Q: How does a binder grip a helical surface made largely of small alanines and bulky nonpolar side chains, with only a few charges? The target is a bacterial L-2-amino-thiazoline-4-carboxylic acid hydrolase.

Its sequence: MISMANRIETIPEKTRWELATKGLTGAYIAISNALKRAAGQKKFEEFNGPLWYEAGKGAKEFAKTLGLPTETAGDVEGVTHLLAQASMGPEFVFEVAESTKDRCVGTTTQCPWHRRWKEQGVDFDTCGVGHQRWGDGAVESLNPNFTFKLTKNMVRGDPHCEWVVERKK

The starting 72-residue minibinder: MKKKVSKKLLKEFEDLLVEYAKLMDDPKDFFDAIQLVNQFVILPKLGDGEAFEKALKEAKEVVRKFKERKKK

The predicted pose of the binder on its target:
Amino acid sequence: MISMANRIETIPEKTRWELATKGLTGAYIAISNALKRAAGQKKFEEFNGPLWYEAGKGAKEFAKTLGLPTETAGDVEGVTHLLAQASMGPEFVFEVAESTKDRCVGTTTQCPWHRRWKEQGVDFDTCGVGHQRWGDGAVESLNPNFTFKLTKNMVRGDPHCEWVVERKK
Amino acid sequence: MKKKVSKKLLKEFEDLLVEYAKLMDDPKDFFDAIQLVNQFVILPKLGDGEAFEKALKEAKEVVRKFKERKKK
């Protein structure tokens, strides 16, 4: 009568989402650390740059599927926030420090990647190249009139992460 | 009721992961590693040492086959 499949429904969907995304982000940090230990920072970044750039291009289909606007800097930056939260979990908490049609500045002090980094005792820059390249792929795919730039990074000692989506001149 | 994941098993997993990482030369290898290691992040939090040990045995076989593929 009662099966193991039915028992999953007794776990709140938010909890299922949290577990899945903690697993994913934790696995990423663990293998990043192993690659850094095995081959060094430069090799790690060479792997991570192209990987995250291609992943970021998924933002285009994400926005289309959900009917999200991509005309202003705030629109584009907003799509990246939503995609990051949806795919990486509720531990991502974002704030918008500045938003005009031509420039949007986002920040976070609470990030699942940074949490797994701390939990596992990782001590190198796991995020600089990957976050920058993900943002490049995402923003270019959403609206080629804008650029993405990571300007602050908690794994490098900044008090929060910060990025800028800005219209090209 | 179930055994927790021991520090020894965690060390074995970490060493196994480094072995795999030494041979990575393709982005696909990185994606495969994520899939291989995902459960080793979760099972310690659930306190399931038996499941962890079983998964580690399977992961050792995956890494053995990976090493064989990387030999020329």

A: Such a surface generally calls for a close fit that excludes water, and this binder approaches it with two helices joined by a loop. All structures and binding effects here are predictions, not measurements.

Q: Does p.Asp26Ser weaken or strengthen predicted binding?

A: It strengthens it, and this variant becomes the working design, the base for further mutations. Either loop residue only grazes target Phe47. Elsewhere, binder Ala21 gains target Leu35 and binder Phe30 gains target Phe44, while binder Leu17 loses target Ile31. Removing a charge may help the loop settle beside this nonpolar patch.

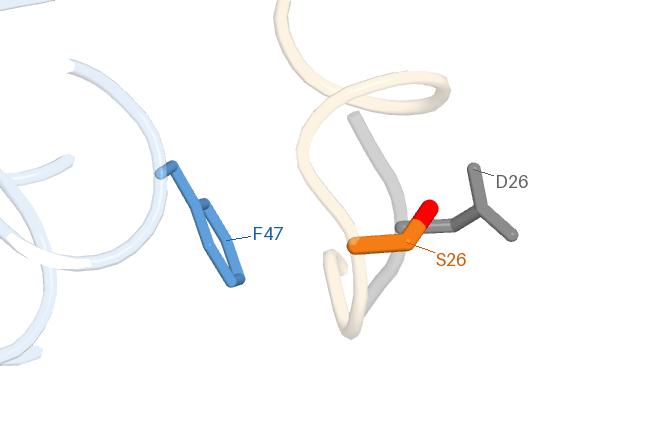
The p.Asp26Ser site beside target Phe47, with the old side chain gray, the new one orange and target residues blue. Only one of the repeated predictions is pictured each time, with dashes for its possible hydrogen bonds; a bond that most other predictions lack is treated as absent in the text.

Q: Does p.Asp15Pro + p.Leu17His reduce the binder's hold?

A: Yes, the predicted hold is reduced, so neither is kept. Binder position 15 has no steady contact either way, while His17 trades leucine's contacts with target Ala30 and Ala34 for Ile31. Binder Val18 and Val41 also lose packing. Proline may distort the first helix, or histidine may suit the patch poorly; the pair cannot separate these effects.

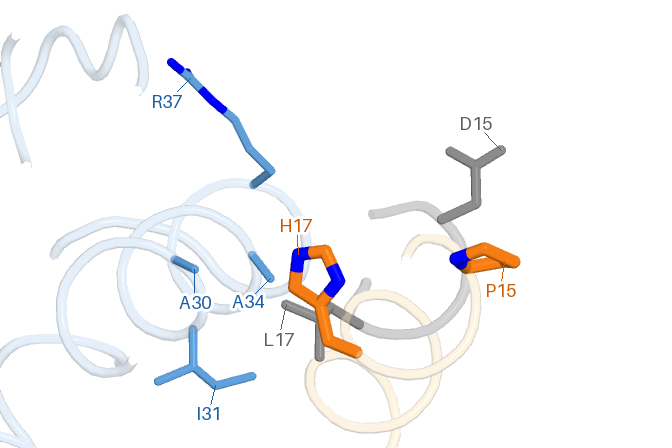
The p.Asp15Pro + p.Leu17His sites with target Ala30, Ile31, Ala34 and Arg37.

Q: Is p.Val41Ser enhancing, neutral or detrimental for affinity?

A: Enhancing, by prediction, and it joins the working design. In the second helix, valine rests against target Gly23, Gly26 and Ala27, whereas serine finds no steady partner here. Binder Leu17 regains target Ile31, and binder Lys22 loses its packing against target Ala38. These contacts do not readily explain the gain.

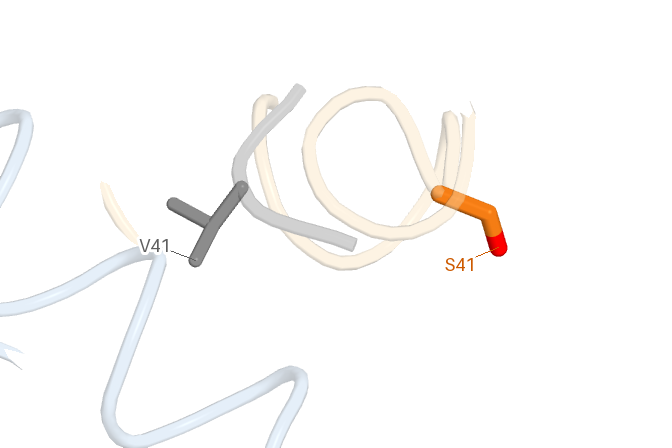
The p.Val41Ser site, with the old binder laid onto the new pose.

Q: Is p.Ala21Val an improvement over the working design?

A: No, it is a large predicted step backward. Alanine, in the first helix, nestles against target Ala34 and Leu35; with valine, the binder cannot be placed reliably. A branched side chain probably crowds a spot suited to a methyl group.

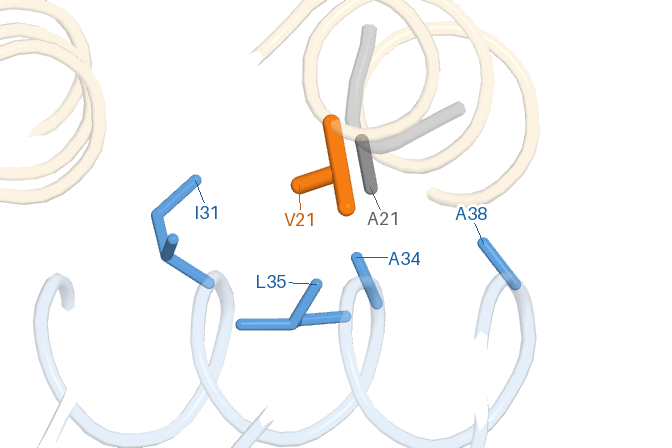
The p.Ala21Val site with target Ile31, Ala34, Leu35 and Ala38.

Q: Imagine the working design with only p.Asp25Glu changed. How does its affinity compare?

A: Predicted affinity is roughly unchanged, and Asp25 stays. Both loop residues just brush target Phe47, so the extra methylene preserves the charge and appears to add nothing useful.

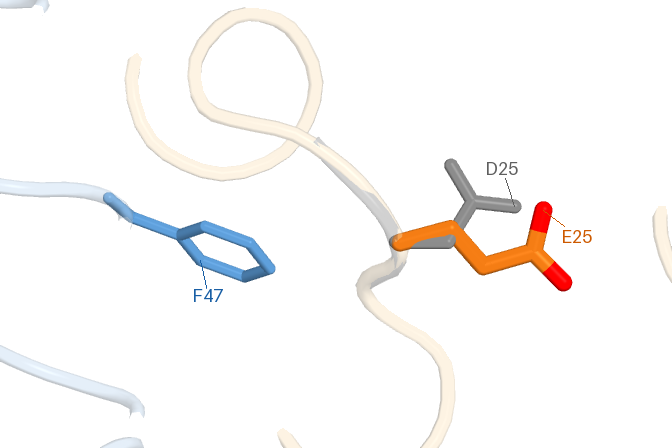
The p.Asp25Glu site beside target Phe47.

Q: In what direction, if any, does p.Ala21Val + p.Met24Val move binding?

A: Sharply downward in the prediction. Binder Ala21 ordinarily meets target Ala34 and Leu35, and the loop's Met24 skims target Ile31, Leu35 and Phe47, but this variant has no dependable bound arrangement. Val21 does similar damage alone, so the effect of Val24 is unknown.

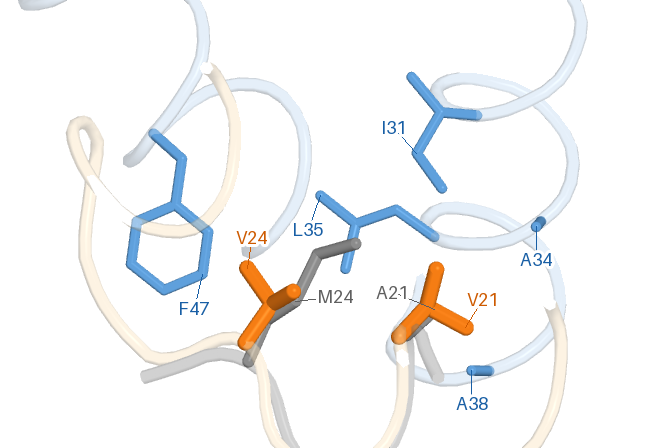
The p.Ala21Val + p.Met24Val sites with target Ile31, Ala34, Leu35, Ala38 and Phe47.

Q: Does p.Glu14Asp + p.Lys45Glu weaken or strengthen binding?

A: It strengthens predicted binding, and both are carried forward. Neither old residue has a steady partner in the preceding working design. Now binder Asp14 forms a salt bridge with target Arg37, and binder Glu45 with target Lys22. Pairing charges at opposite ends of the nonpolar patch plausibly helps, though neither mutation can take the credit alone.

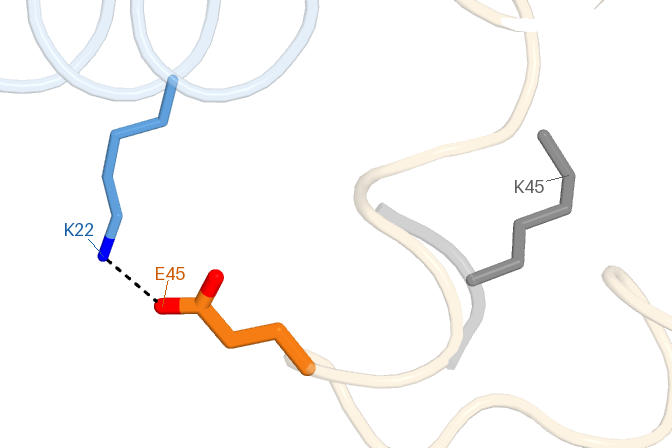
The p.Lys45Glu site with target Lys22, the old binder laid onto the new pose.

Q: Does p.Asp14Glu + p.Ile34Val loosen the hold on the target?

A: No, the computed hold is about the same, and the working design stands. Binder position 14 loses its bridge to target Arg37. Binder Val34 keeps isoleucine's contacts with target Tyr28 and Ile31 and adds Ala27. Binder Phe30 exchanges target Phe47 for Asn48, and binder Glu45 nears the like charge of target Glu119. The bridge may be dispensable, or the changes may offset each other.

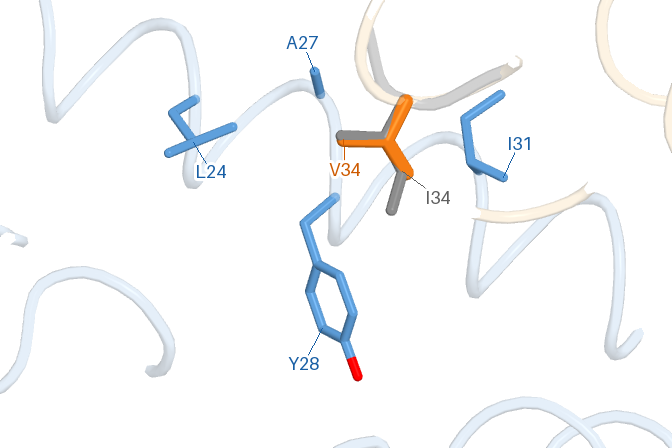
The p.Ile34Val site with target Leu24, Ala27, Tyr28 and Ile31.

Q: How would you classify p.Ser26Asp: enhancing, neutral or detrimental?

A: Strongly detrimental to predicted affinity, so serine stays. Either residue merely brushes target Phe47, but binder Leu17, Pro27 and Phe31 lose target Ile31, Pro50 and Leu51, respectively, while binder Ser41 gains target Gly26. This reversal suggests again that a loop residue can govern how both helices sit.

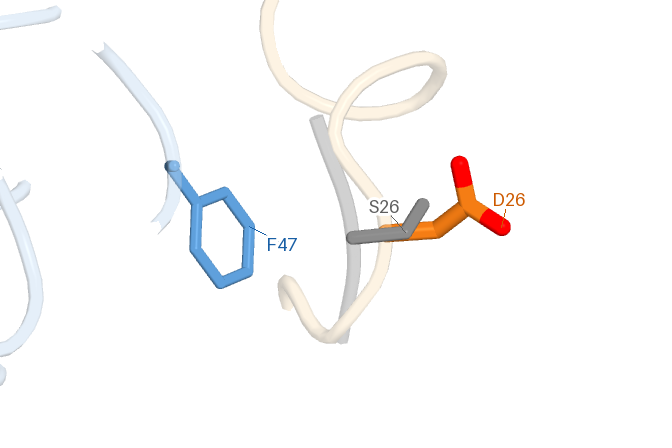
The p.Ser26Asp site beside target Phe47.

Q: Does p.Met24Trp improve on the working design?

A: No, predicted binding takes a step backward. Tryptophan packs against target Ile31 and Leu35, which methionine only skims, and the binder gains contacts with target Gly23, Gly26 and Ala38. However, binder Leu17, Ala21 and Pro27 lose target Ile31, Leu35 and Pro50, respectively. The large ring seems to displace more useful packing than it supplies.

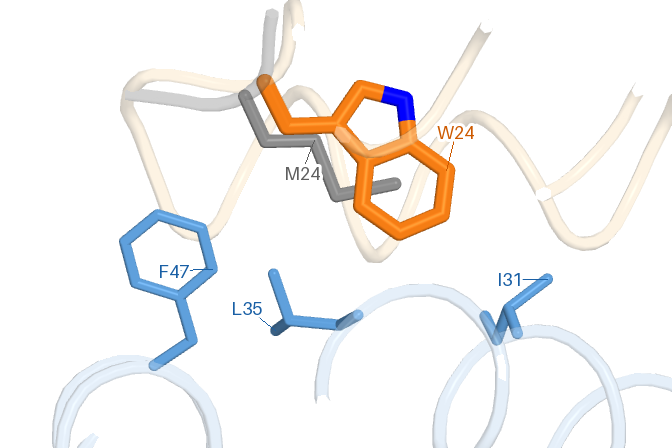
The p.Met24Trp site with target Ile31, Leu35 and Phe47.

Q: Suppose the only difference is p.Leu17Val. How does affinity compare?

A: It is predicted to be lower. Leucine lies against target Ala30 and Ile31, while valine scarcely reaches those or Ala34, and binder Ala21 loses target Leu35. Valine is probably too short, and its branching near the backbone is also less favorable in a helix.

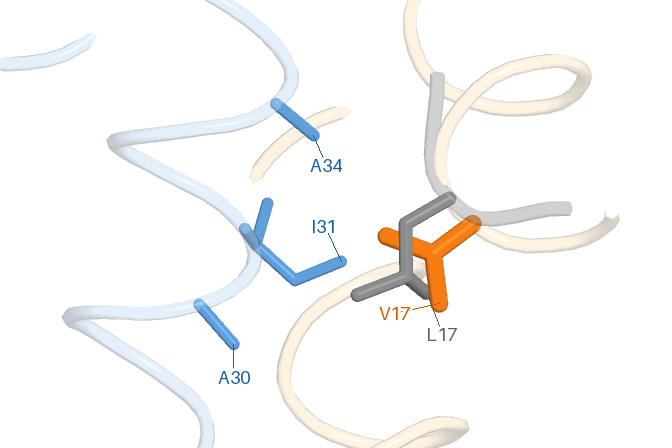
The p.Leu17Val site with target Ala30, Ile31 and Ala34.

Q: Which way, if any, does p.Pro27Val + p.Phe30Arg shift binding?

A: Far downward, by prediction, with no trustworthy placement of the binder. In the working design, Pro27 sits against target Phe47 and Pro50, and binder Phe30 lies among target Tyr28, Ile31, Ser32, Leu35, Phe44, Phe47 and Leu51. Burying arginine's charge in that mostly nonpolar pocket is likely costly, but replacing proline may contribute too.

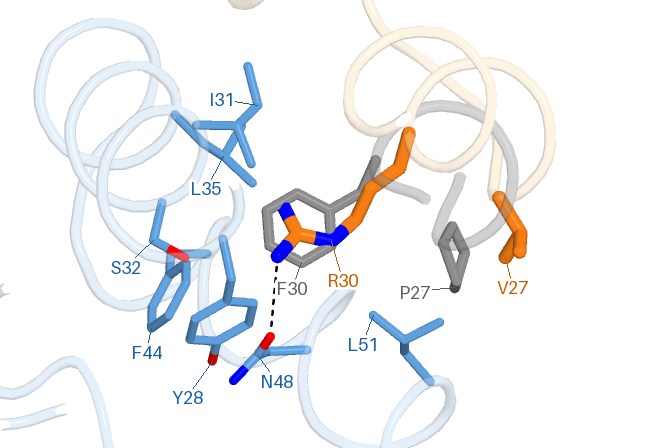
The p.Pro27Val + p.Phe30Arg sites with target Tyr28, Ile31, Ser32, Leu35, Phe44, Asn48 and Leu51.

Q: Does p.Ala21Val + p.Ser26Asp strengthen or weaken binding?

A: It greatly weakens predicted binding. Here valine does retain alanine's contacts with target Ala34 and Leu35, and binder position 26 still grazes target Phe47. Binder Leu17 gains target Ala34, but binder Pro27 loses target Pro50, and binder Phe30 loses target Ser32 and Phe47. Each mutation is harmful alone; valine may fit only at a cost elsewhere.

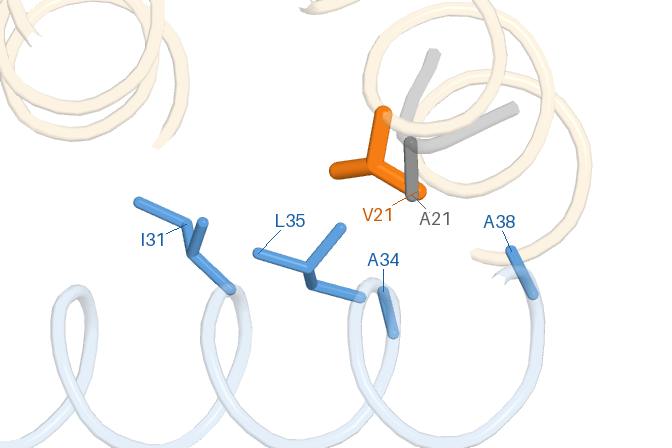
The p.Ala21Val site with target Ile31, Ala34, Leu35 and Ala38.

Q: Does the binder mutation p.Lys22Met reduce its hold?

A: Yes, the modelled hold is reduced. Methionine settles against target Ala38, which lysine hardly reaches. That added contact does not explain the decline, and it cautions against equating more packing with a better design.

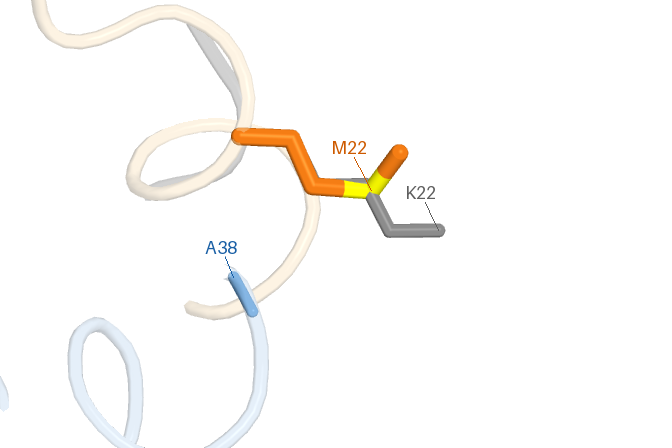
The binder's p.Lys22Met site beside target Ala38.

Q: Is the effect of p.Leu17Lys enhancing, neutral or detrimental?

A: Neutral for predicted affinity, so leucine stays. Lysine keeps the contact with target Ile31 but loses Ala30, while binder Phe30 gains target Asn48. Lysine's long hydrocarbon stem may stand in for leucine, offering a reach that valine lacks.

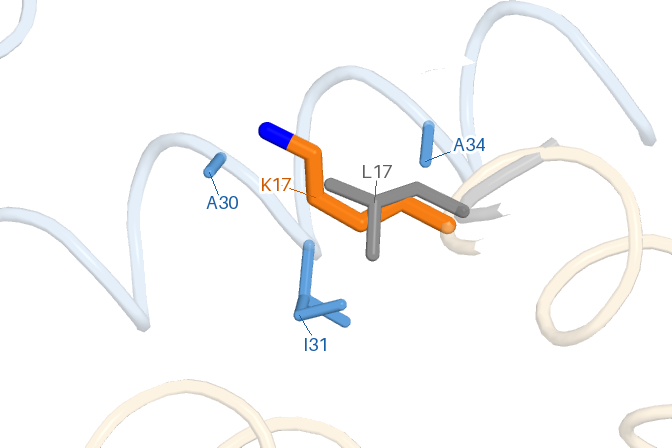
The p.Leu17Lys site with target Ala30, Ile31 and Ala34.

Q: Which design is best overall?

A: The one carrying p.Glu14Asp + p.Asp26Ser + p.Val41Ser + p.Lys45Glu. Its predicted binding is far better than the start's, and its interface is modelled with confidence.

Its sequence: MKKKVSKKLLKEFDDLLVEYAKLMDSPKDFFDAIQLVNQFSILPELGDGEAFEKALKEAKEVVRKFKERKKK

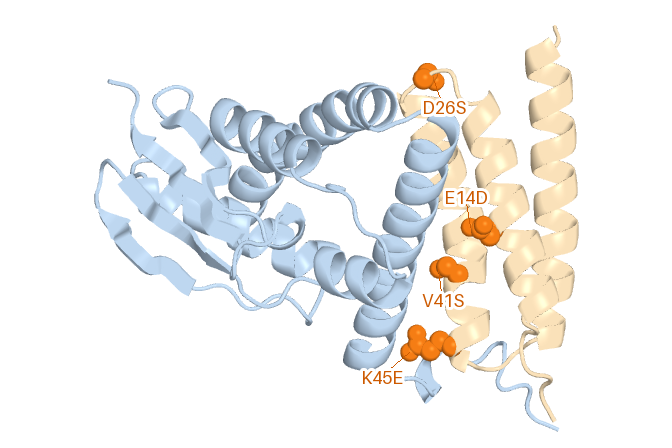
The final complex, with the target pale blue, the binder pale orange and side chains that differ from the start as orange spheres.

Q: What does this target want from a binder?

A: The predictions favor a nonpolar core, with aromatic binder Phe30 in the pocket and Pro27, Phe31, Ala33, Ile34 and Val37 packing along the same helix. On the binder's first helix, they favor tiny Ala21 and a long side chain at 17, leucine or lysine, that reaches target Ile31.

Around that core they favor polar residues. The binder's loop does better with serine than aspartate at 26. In the final model, binder Asn38 and Ser41 hydrogen-bond to the backbone of target Leu24 and Gly23, respectively, and acidic binder Asp14 and Glu45 pair with target Arg37 and Lys22.

The binder residues to avoid are valine at 17 or 21, methionine at 22, tryptophan at 24 and aspartate at 26. The predictions also disfavor Pro15 with His17 and Val27 with Arg30, though that evidence applies only to the pairs.